Finding a better nanobody for a YCII-related domain-containing protein

The target is a YCII-related domain-containing protein from Bacteria, and the binder is a nanobody, with each chain numbered sequentially from its first residue.

Target sequence: MPVYVITYEHPNEAGWHEHLGPHIDWLRAQLSDGSLLASGPLTDASQKEALLIINAPDRTVLDTLIRKDPYATEGLIENMVVREWDPIFGAFNEHSSMPG
Starting nanobody: QVQLQESGGGLVQPGGSLRLSCAASGSISGLILVGWYRQPPGKQREWVATIMGNGDIHYADSVKGRFAISRDNAKNTVYLQMNDLKPEDTAVYYCNAESLTSTSWGQGTQVTVSS

The structures and the binding effects described here are all computed rather than measured, so experiments could turn out differently.

Trial 1 starts from the original nanobody and makes two mutations: glutamine in place of His58, in CDR2, and aspartate in place of Leu100, in CDR3. Once both are introduced, the binder is predicted to become a weaker binder. In the parent, His58 hydrogen-bonds to the target's His17 and packs against it, while Leu100 only grazes the target's Arg28. The double mutant has no reliable modelled pose, so its new contacts can't be read, and the loss can't be divided between the two positions. The starting design remains the parent.

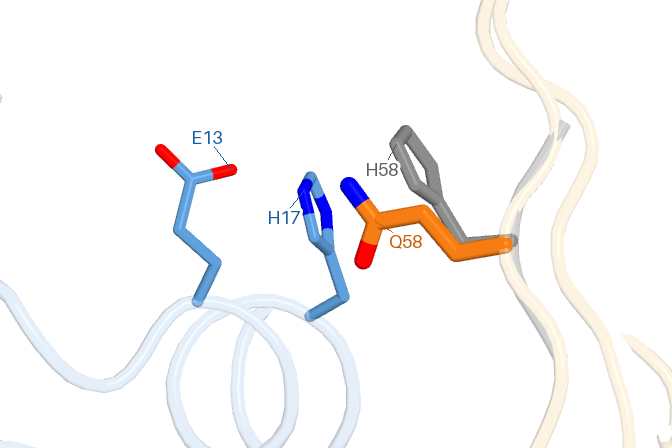
Glutamine in place of His58, in orange over the old side chain in gray and laid onto the earlier pose, with the target's Glu13 and His17 in blue. Here and below, any dashes link polar atoms that lie close in one sampled model; the text counts only contacts that most of the models share.

Trial 2 pairs glutamine in place of Glu98 with glutamate in place of Thr101, both in CDR3. The pair yields a binder that, compared to the parent, is predicted to grip the target about as firmly. Glu98 packs on the target's Gly21 and Ile24 and forms a salt bridge with Arg28, but it also sits near Asp25, which carries the same charge. Gln98 keeps the packing, hydrogen-bonds to Arg28 and to the backbone of Gly21, and has no charge to clash with Asp25. Residue 101 stays at the edge of Arg28 either way. Plausibly, losing the salt bridge and losing the repulsion roughly cancel. Neither mutation is carried forward.

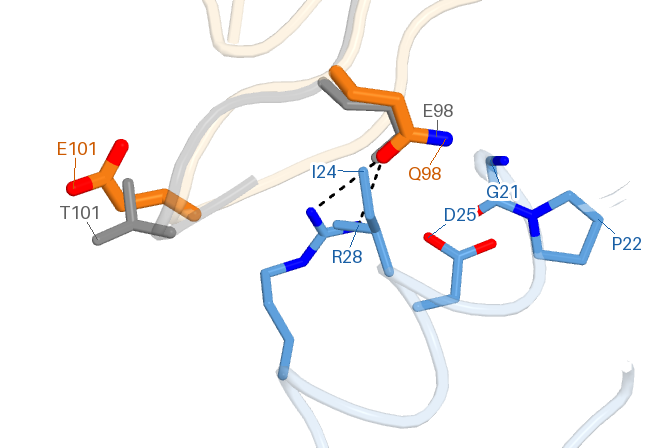
Glutamine in place of Glu98 and glutamate in place of Thr101, with the target's Gly21, Pro22, Ile24, Asp25 and Arg28.

Trial 3 combines threonine in place of Ile32, in CDR1, with valine in place of Leu100. Against the parent, this pair is predicted to leave the binder a far poorer binder. Ile32 packs on the target's Ile24, one nonpolar side chain against another, and threonine is the more polar of the two candidates for that spot. That may contribute to the loss, but the variant lacks a dependable pose and valine arrives at the same time, so the cause stays open. The parent is unchanged.

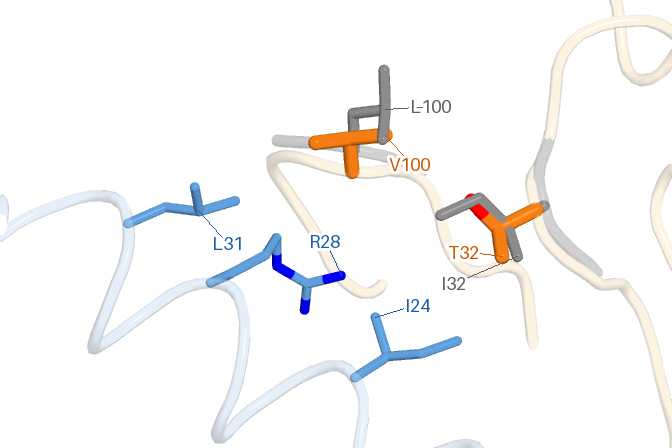
Threonine in place of Ile32 and valine in place of Leu100, laid onto the earlier pose, with the target's Ile24, Arg28 and Leu31.

Trial 4 tests aspartate in place of Leu100 by itself. What this mutation is predicted to do to binding is weaken it. The result shows that aspartate at this position is enough to cause a loss, without any change at His58. Leu100 makes only slight contact with the target's Arg28, and an acidic residue might be expected to suit that positive charge. The prediction goes the other way, and with no trustworthy pose for the variant, the contacts don't say why. Leu100 stays.

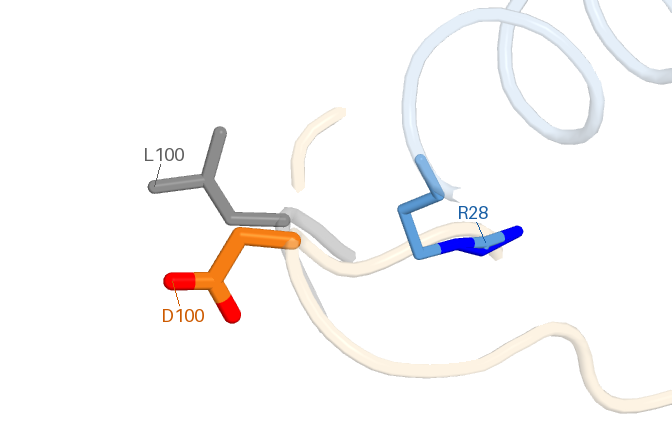
Aspartate in place of Leu100, with the target's Arg28.

Trial 5 puts phenylalanine in place of Leu33, in CDR1, and glycine in place of His58. Owing to the two mutations, the complex is predicted to strengthen greatly. Leu33 packs only on the target's Leu20, whereas Phe33 spreads over Leu20, Gly21 and Ile24. At position 58, glycine gives up the hydrogen bond and most of the contact with the target's His17. Nearby, the binder's Thr50 now packs on His17, and Met52 adds Trp16 and His17 to its contacts. The larger aromatic ring probably covers the nonpolar patch better, though the trial can't separate its effect from that of glycine. Both mutations go into the new parent.

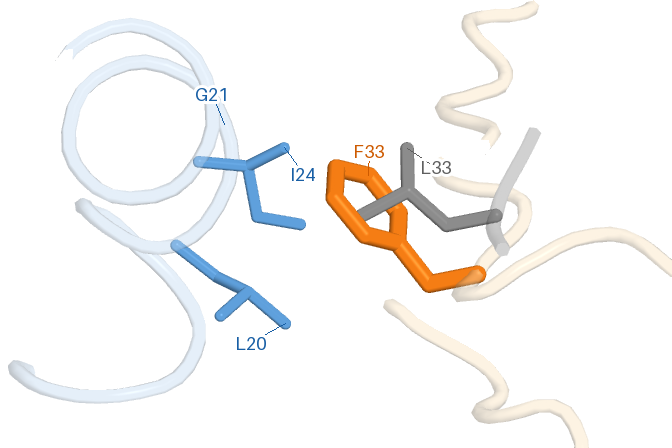
Phenylalanine in place of Leu33, with the target's Leu20, Gly21 and Ile24.

Trial 6 makes alanine in place of Thr50, in CDR2, and glutamine in place of Ser99, in CDR3. Once these are introduced, the binder is predicted to become a much weaker binder. Thr50 packs on the target's His17, and Ser99 hydrogen-bonds through its backbone to Arg28. The model gives no firm placement for the variant, so it is unclear which of these contacts fails, or whether one mutation does most of the harm. The parent keeps Thr50 and Ser99.

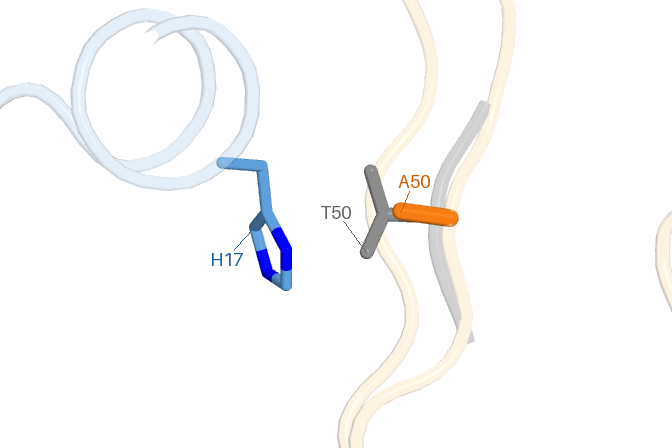
Alanine in place of Thr50, laid onto the earlier pose, with the target's His17.

Trial 7 joins glutamate in place of Asp56, in CDR2, with alanine in place of Ser99. The result is a binder that, compared to the parent, is predicted to grip the target about as firmly. Asp56 lies at the margin of the target's His17. Glu56 forms a salt bridge with the target's Lys48 but comes close to Glu13, a like charge. Ala99 keeps the backbone hydrogen bond to Arg28, as might be expected of a contact that doesn't use the side chain. Elsewhere, Leu100 gains a backbone hydrogen bond to Arg28, while Glu98 loses its packing on Gly21 and Thr103 its hydrogen bond to Asp25. Neither mutation is adopted.

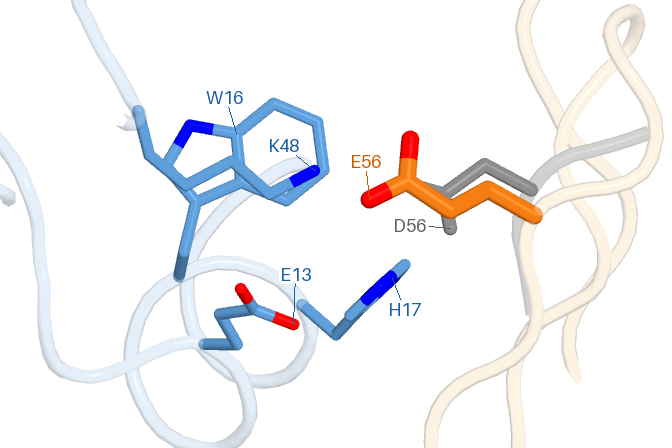
Glutamate in place of Asp56, with the target's Glu13, Trp16, His17 and Lys48.

Trial 8 tries glycine in place of Ser102, in CDR3. Against the parent, this mutation is predicted to leave the binder essentially unchanged. Ser102 hydrogen-bonds to the target's Arg28 through its backbone; in the variant that bond is gone and Gly102 only skims the same arginine. This one hydrogen bond probably adds little, since other CDR3 residues also hold Arg28. Ser102 remains in the parent.

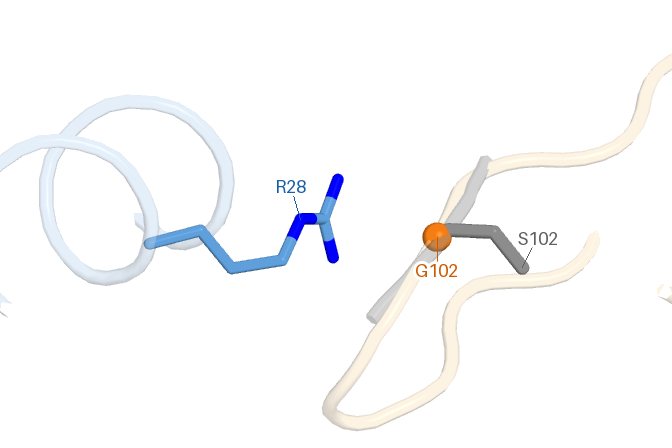
Glycine in place of Ser102, with the target's Arg28.

Trial 9 returns to position 100 with arginine in place of Leu100. What this mutation is predicted to do to binding is weaken it severely. Arg100 has no lasting contact with the target, and the whole nanobody settles differently. Ile32 leaves the target's Ile24, and Phe33 leaves Leu20 and Gly21 to pack on Arg28 instead. The shifted pose gains a hydrogen bond from Tyr37 to Asp25 and packing of Trp47 on Leu20, which do not appear to make up for the lost nonpolar contacts. Leu100 is kept.

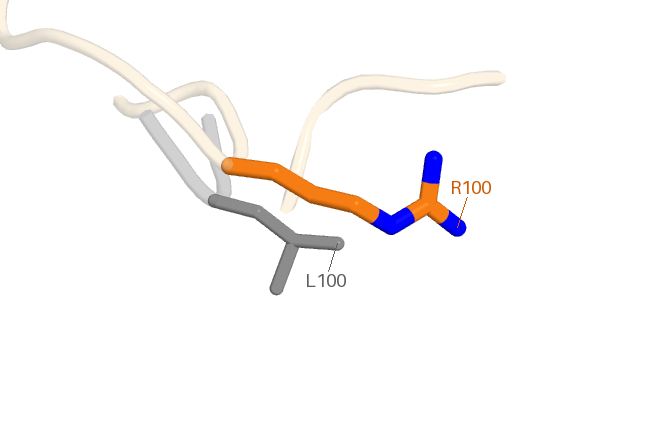
Arginine in place of Leu100, with the old binder laid onto the new pose and no target residue close enough to be drawn.

Trial 10 places glutamine, polar but uncharged, in place of Leu100. Owing to this mutation, the complex is predicted to weaken severely. Gln100 also lacks steady contact with the target, and the pose shifts much as it does with arginine: Ile32 loses Ile24, and Phe33 trades Leu20 and Gly21 for Arg28. Tyr37 picks up hydrogen bonds to the target's Asp25 and Arg28. Because a neutral side chain fails as a charged one does, polarity itself seems a likelier problem here than the sign of a charge. The parent stands.

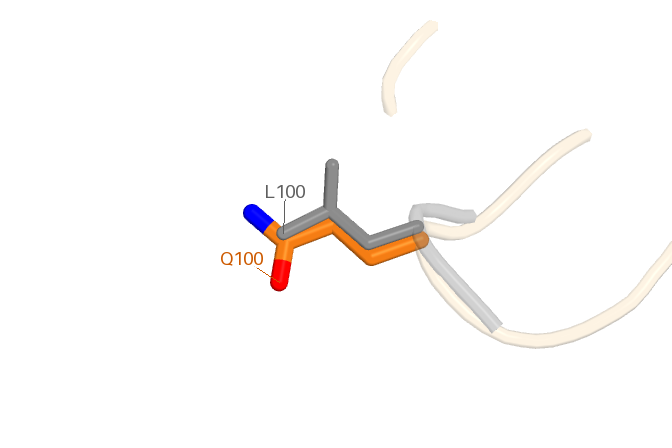
Glutamine in place of Leu100, with the old binder laid onto the new pose and no target residue close enough to be drawn.

Trial 11 introduces tyrosine in place of Gly53, in CDR2. Once it is in place, the binder is predicted to become a tighter binder. Gly53 has no steady contact with the target, and Tyr53 does little more than brush Pro41. So slight a contact doesn't really explain the gain. The mutation is carried forward, and the parent now holds Phe33, Tyr53 and Gly58.

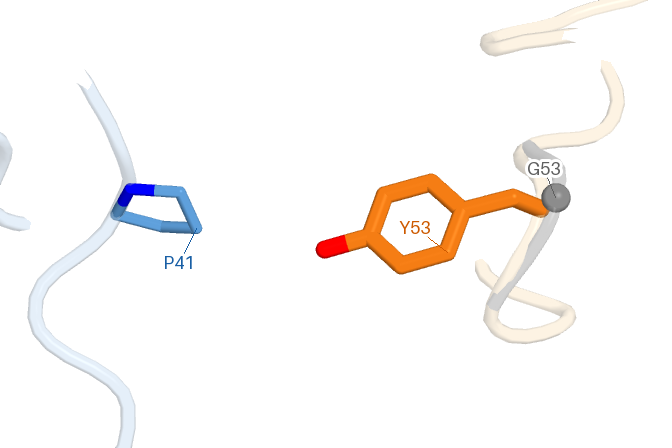
Tyrosine in place of Gly53, with the target's Pro41.

Trial 12 goes back to position 102 with aspartate in place of Ser102. The mutation yields a binder that, compared to the parent, is predicted to grip the target about as firmly. Asp102 retains the backbone hydrogen bond to the target's Arg28, while Asp56 loses a hydrogen bond to His17. The side chain at 102 seems to matter little, which also fits the result with glycine. Ser102 is retained.

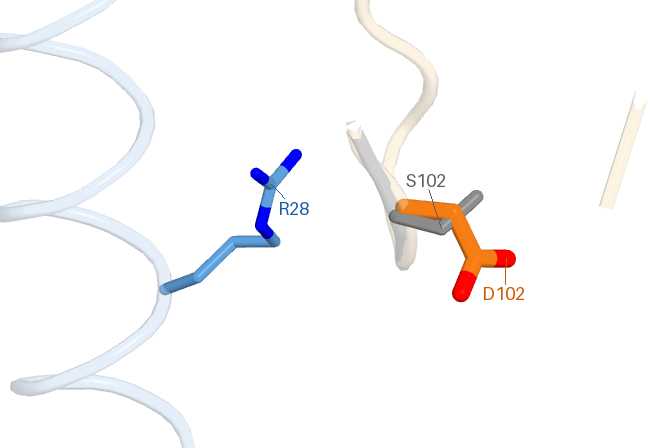
Aspartate in place of Ser102, with the target's Arg28.

Trial 13 substitutes tyrosine in place of Glu98. Against the parent, this mutation is predicted to leave the binder a better binder. Glu98 has its salt bridge with the target's Arg28 and its unfavorable closeness to Asp25. Tyr98 gives up the salt bridge but packs on Gly21, Ile24, Asp25 and Arg28, and hydrogen-bonds to Asp25 and to the backbone of Gly21. Leu100 gains a backbone hydrogen bond to Arg28, and Thr103 loses its bond to Asp25. The broad aromatic side chain is a likely source of the gain, since glutamine, which also removes the charge, brought no clear benefit in its paired trial. Tyr98 joins the parent.

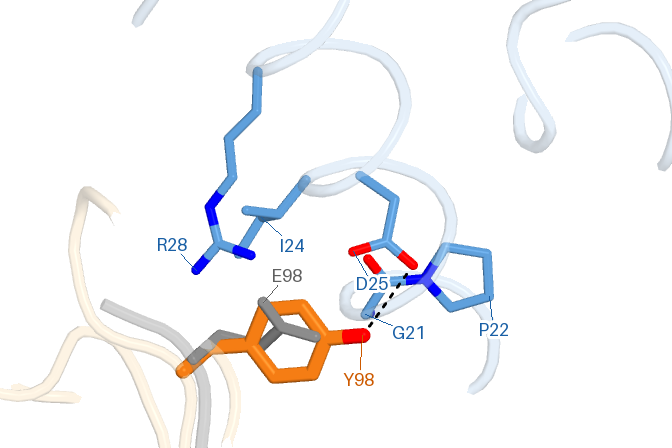
Tyrosine in place of Glu98, with the target's Gly21, Pro22, Ile24, Asp25 and Arg28.

Trial 14 examines glutamate in place of Thr101 on its own. What this mutation is predicted to do to binding is leave it about as it is. Thr101 and Glu101 both sit at the fringe of the target's Arg28. The added negative charge forms no salt bridge there, which probably explains why it changes so little. Thr101 stays.

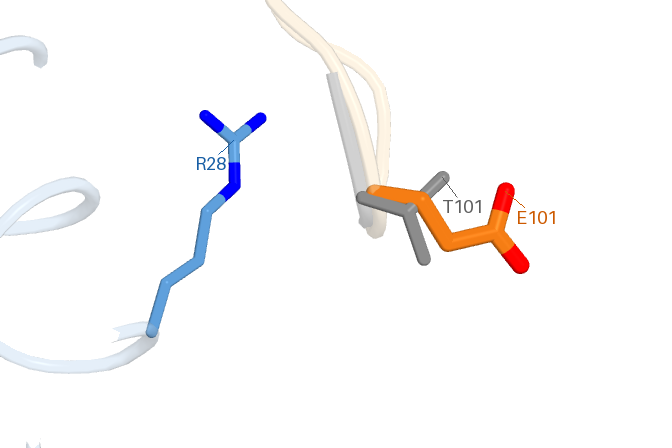
Glutamate in place of Thr101, with the target's Arg28.

Trial 15 restores leucine in place of Phe33 and puts lysine in place of Gly58. Owing to these two mutations, the complex is predicted to weaken severely. Leu33 packs only on the target's Leu20, so the contacts with Gly21 and Ile24 disappear. Lys58 packs on Glu13 and His17 and forms a salt bridge with Glu13, yet Tyr98 loses both of its hydrogen bonds. The smaller side chain at 33 probably contributes, but the mutations aren't separated. The parent keeps Phe33 and Gly58.

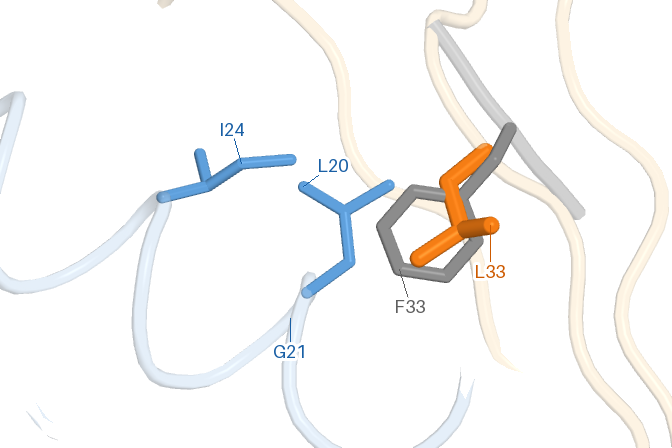
Leucine in place of Phe33, with the target's Leu20, Gly21 and Ile24.

Trial 16 tests histidine in place of Thr50. Once it is introduced, the binder is predicted to become a much weaker binder. Thr50 packs on the target's His17; His50 does too, and adds a hydrogen bond to His17 and packing on Leu20. Around it, however, Trp47 loses Ala14, Met52 loses His17, and Tyr98 loses its hydrogen bond to the backbone of Gly21. The bulkier side chain may be disturbing its neighbors. Thr50 remains.

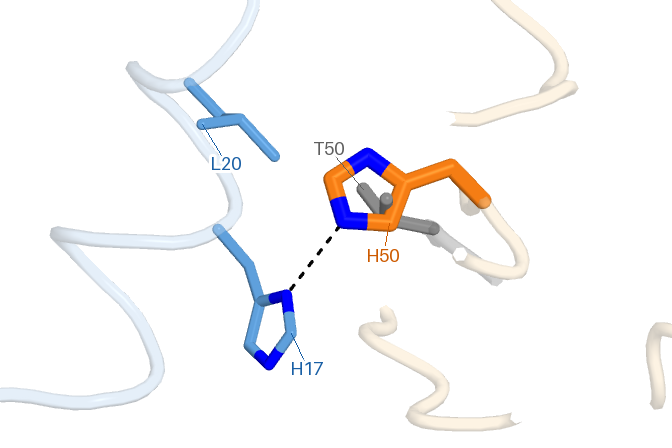
Histidine in place of Thr50, with the target's His17 and Leu20.

The best design overall is therefore the parent left by trial 13. It differs from the starting nanobody by Phe33, Tyr53, Gly58 and Tyr98, and is predicted to bind far better.

Best design: QVQLQESGGGLVQPGGSLRLSCAASGSISGLIFVGWYRQPPGKQREWVATIMYNGDIGYADSVKGRFAISRDNAKNTVYLQMNDLKPEDTAVYYCNAYSLTSTSWGQGTQVTVSS

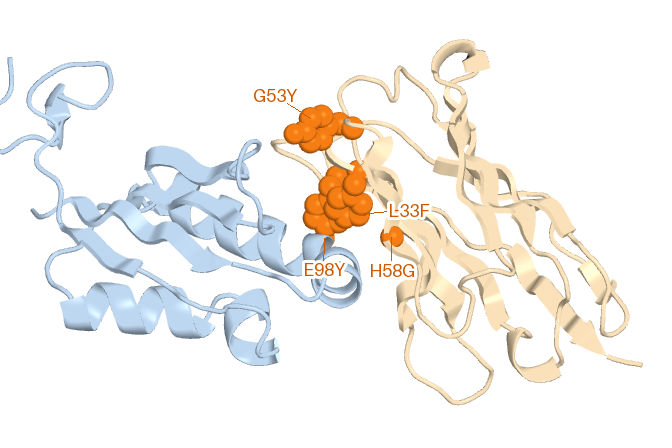
The whole final complex, with the target in pale blue, the binder in pale orange, and the side chains that differ from the start as orange spheres.

This target offers a nonpolar patch of Leu20, Gly21 and Ile24, bordered by His17, Asp25 and Arg28. For that patch, the predictions favor a large aromatic side chain at position 33 and a nonpolar one at 32, although both positions were tested only alongside other mutations. At 98 they favor tyrosine, which combines aromatic surface with hydrogen bonding. Position 100 should stay leucine: aspartate, arginine and glutamine are each predicted to do harm alone, even though leucine itself touches the target lightly. Position 50 is best left as threonine, since histidine alone costs a great deal and alanine appeared only in a losing pair.

Glycine at 58 works alongside Phe33, but its own effect is unknown. Tyrosine at 53 is favored without a clear reason. Positions 101 and 102 tolerate change, and the contacts with Arg28 made by the backbone of CDR3 ask little of the side chains there. What to avoid is a polar group at 100, extra bulk at 50, and the assumption that a new salt bridge or hydrogen bond will repay the loss of well-packed neighbors.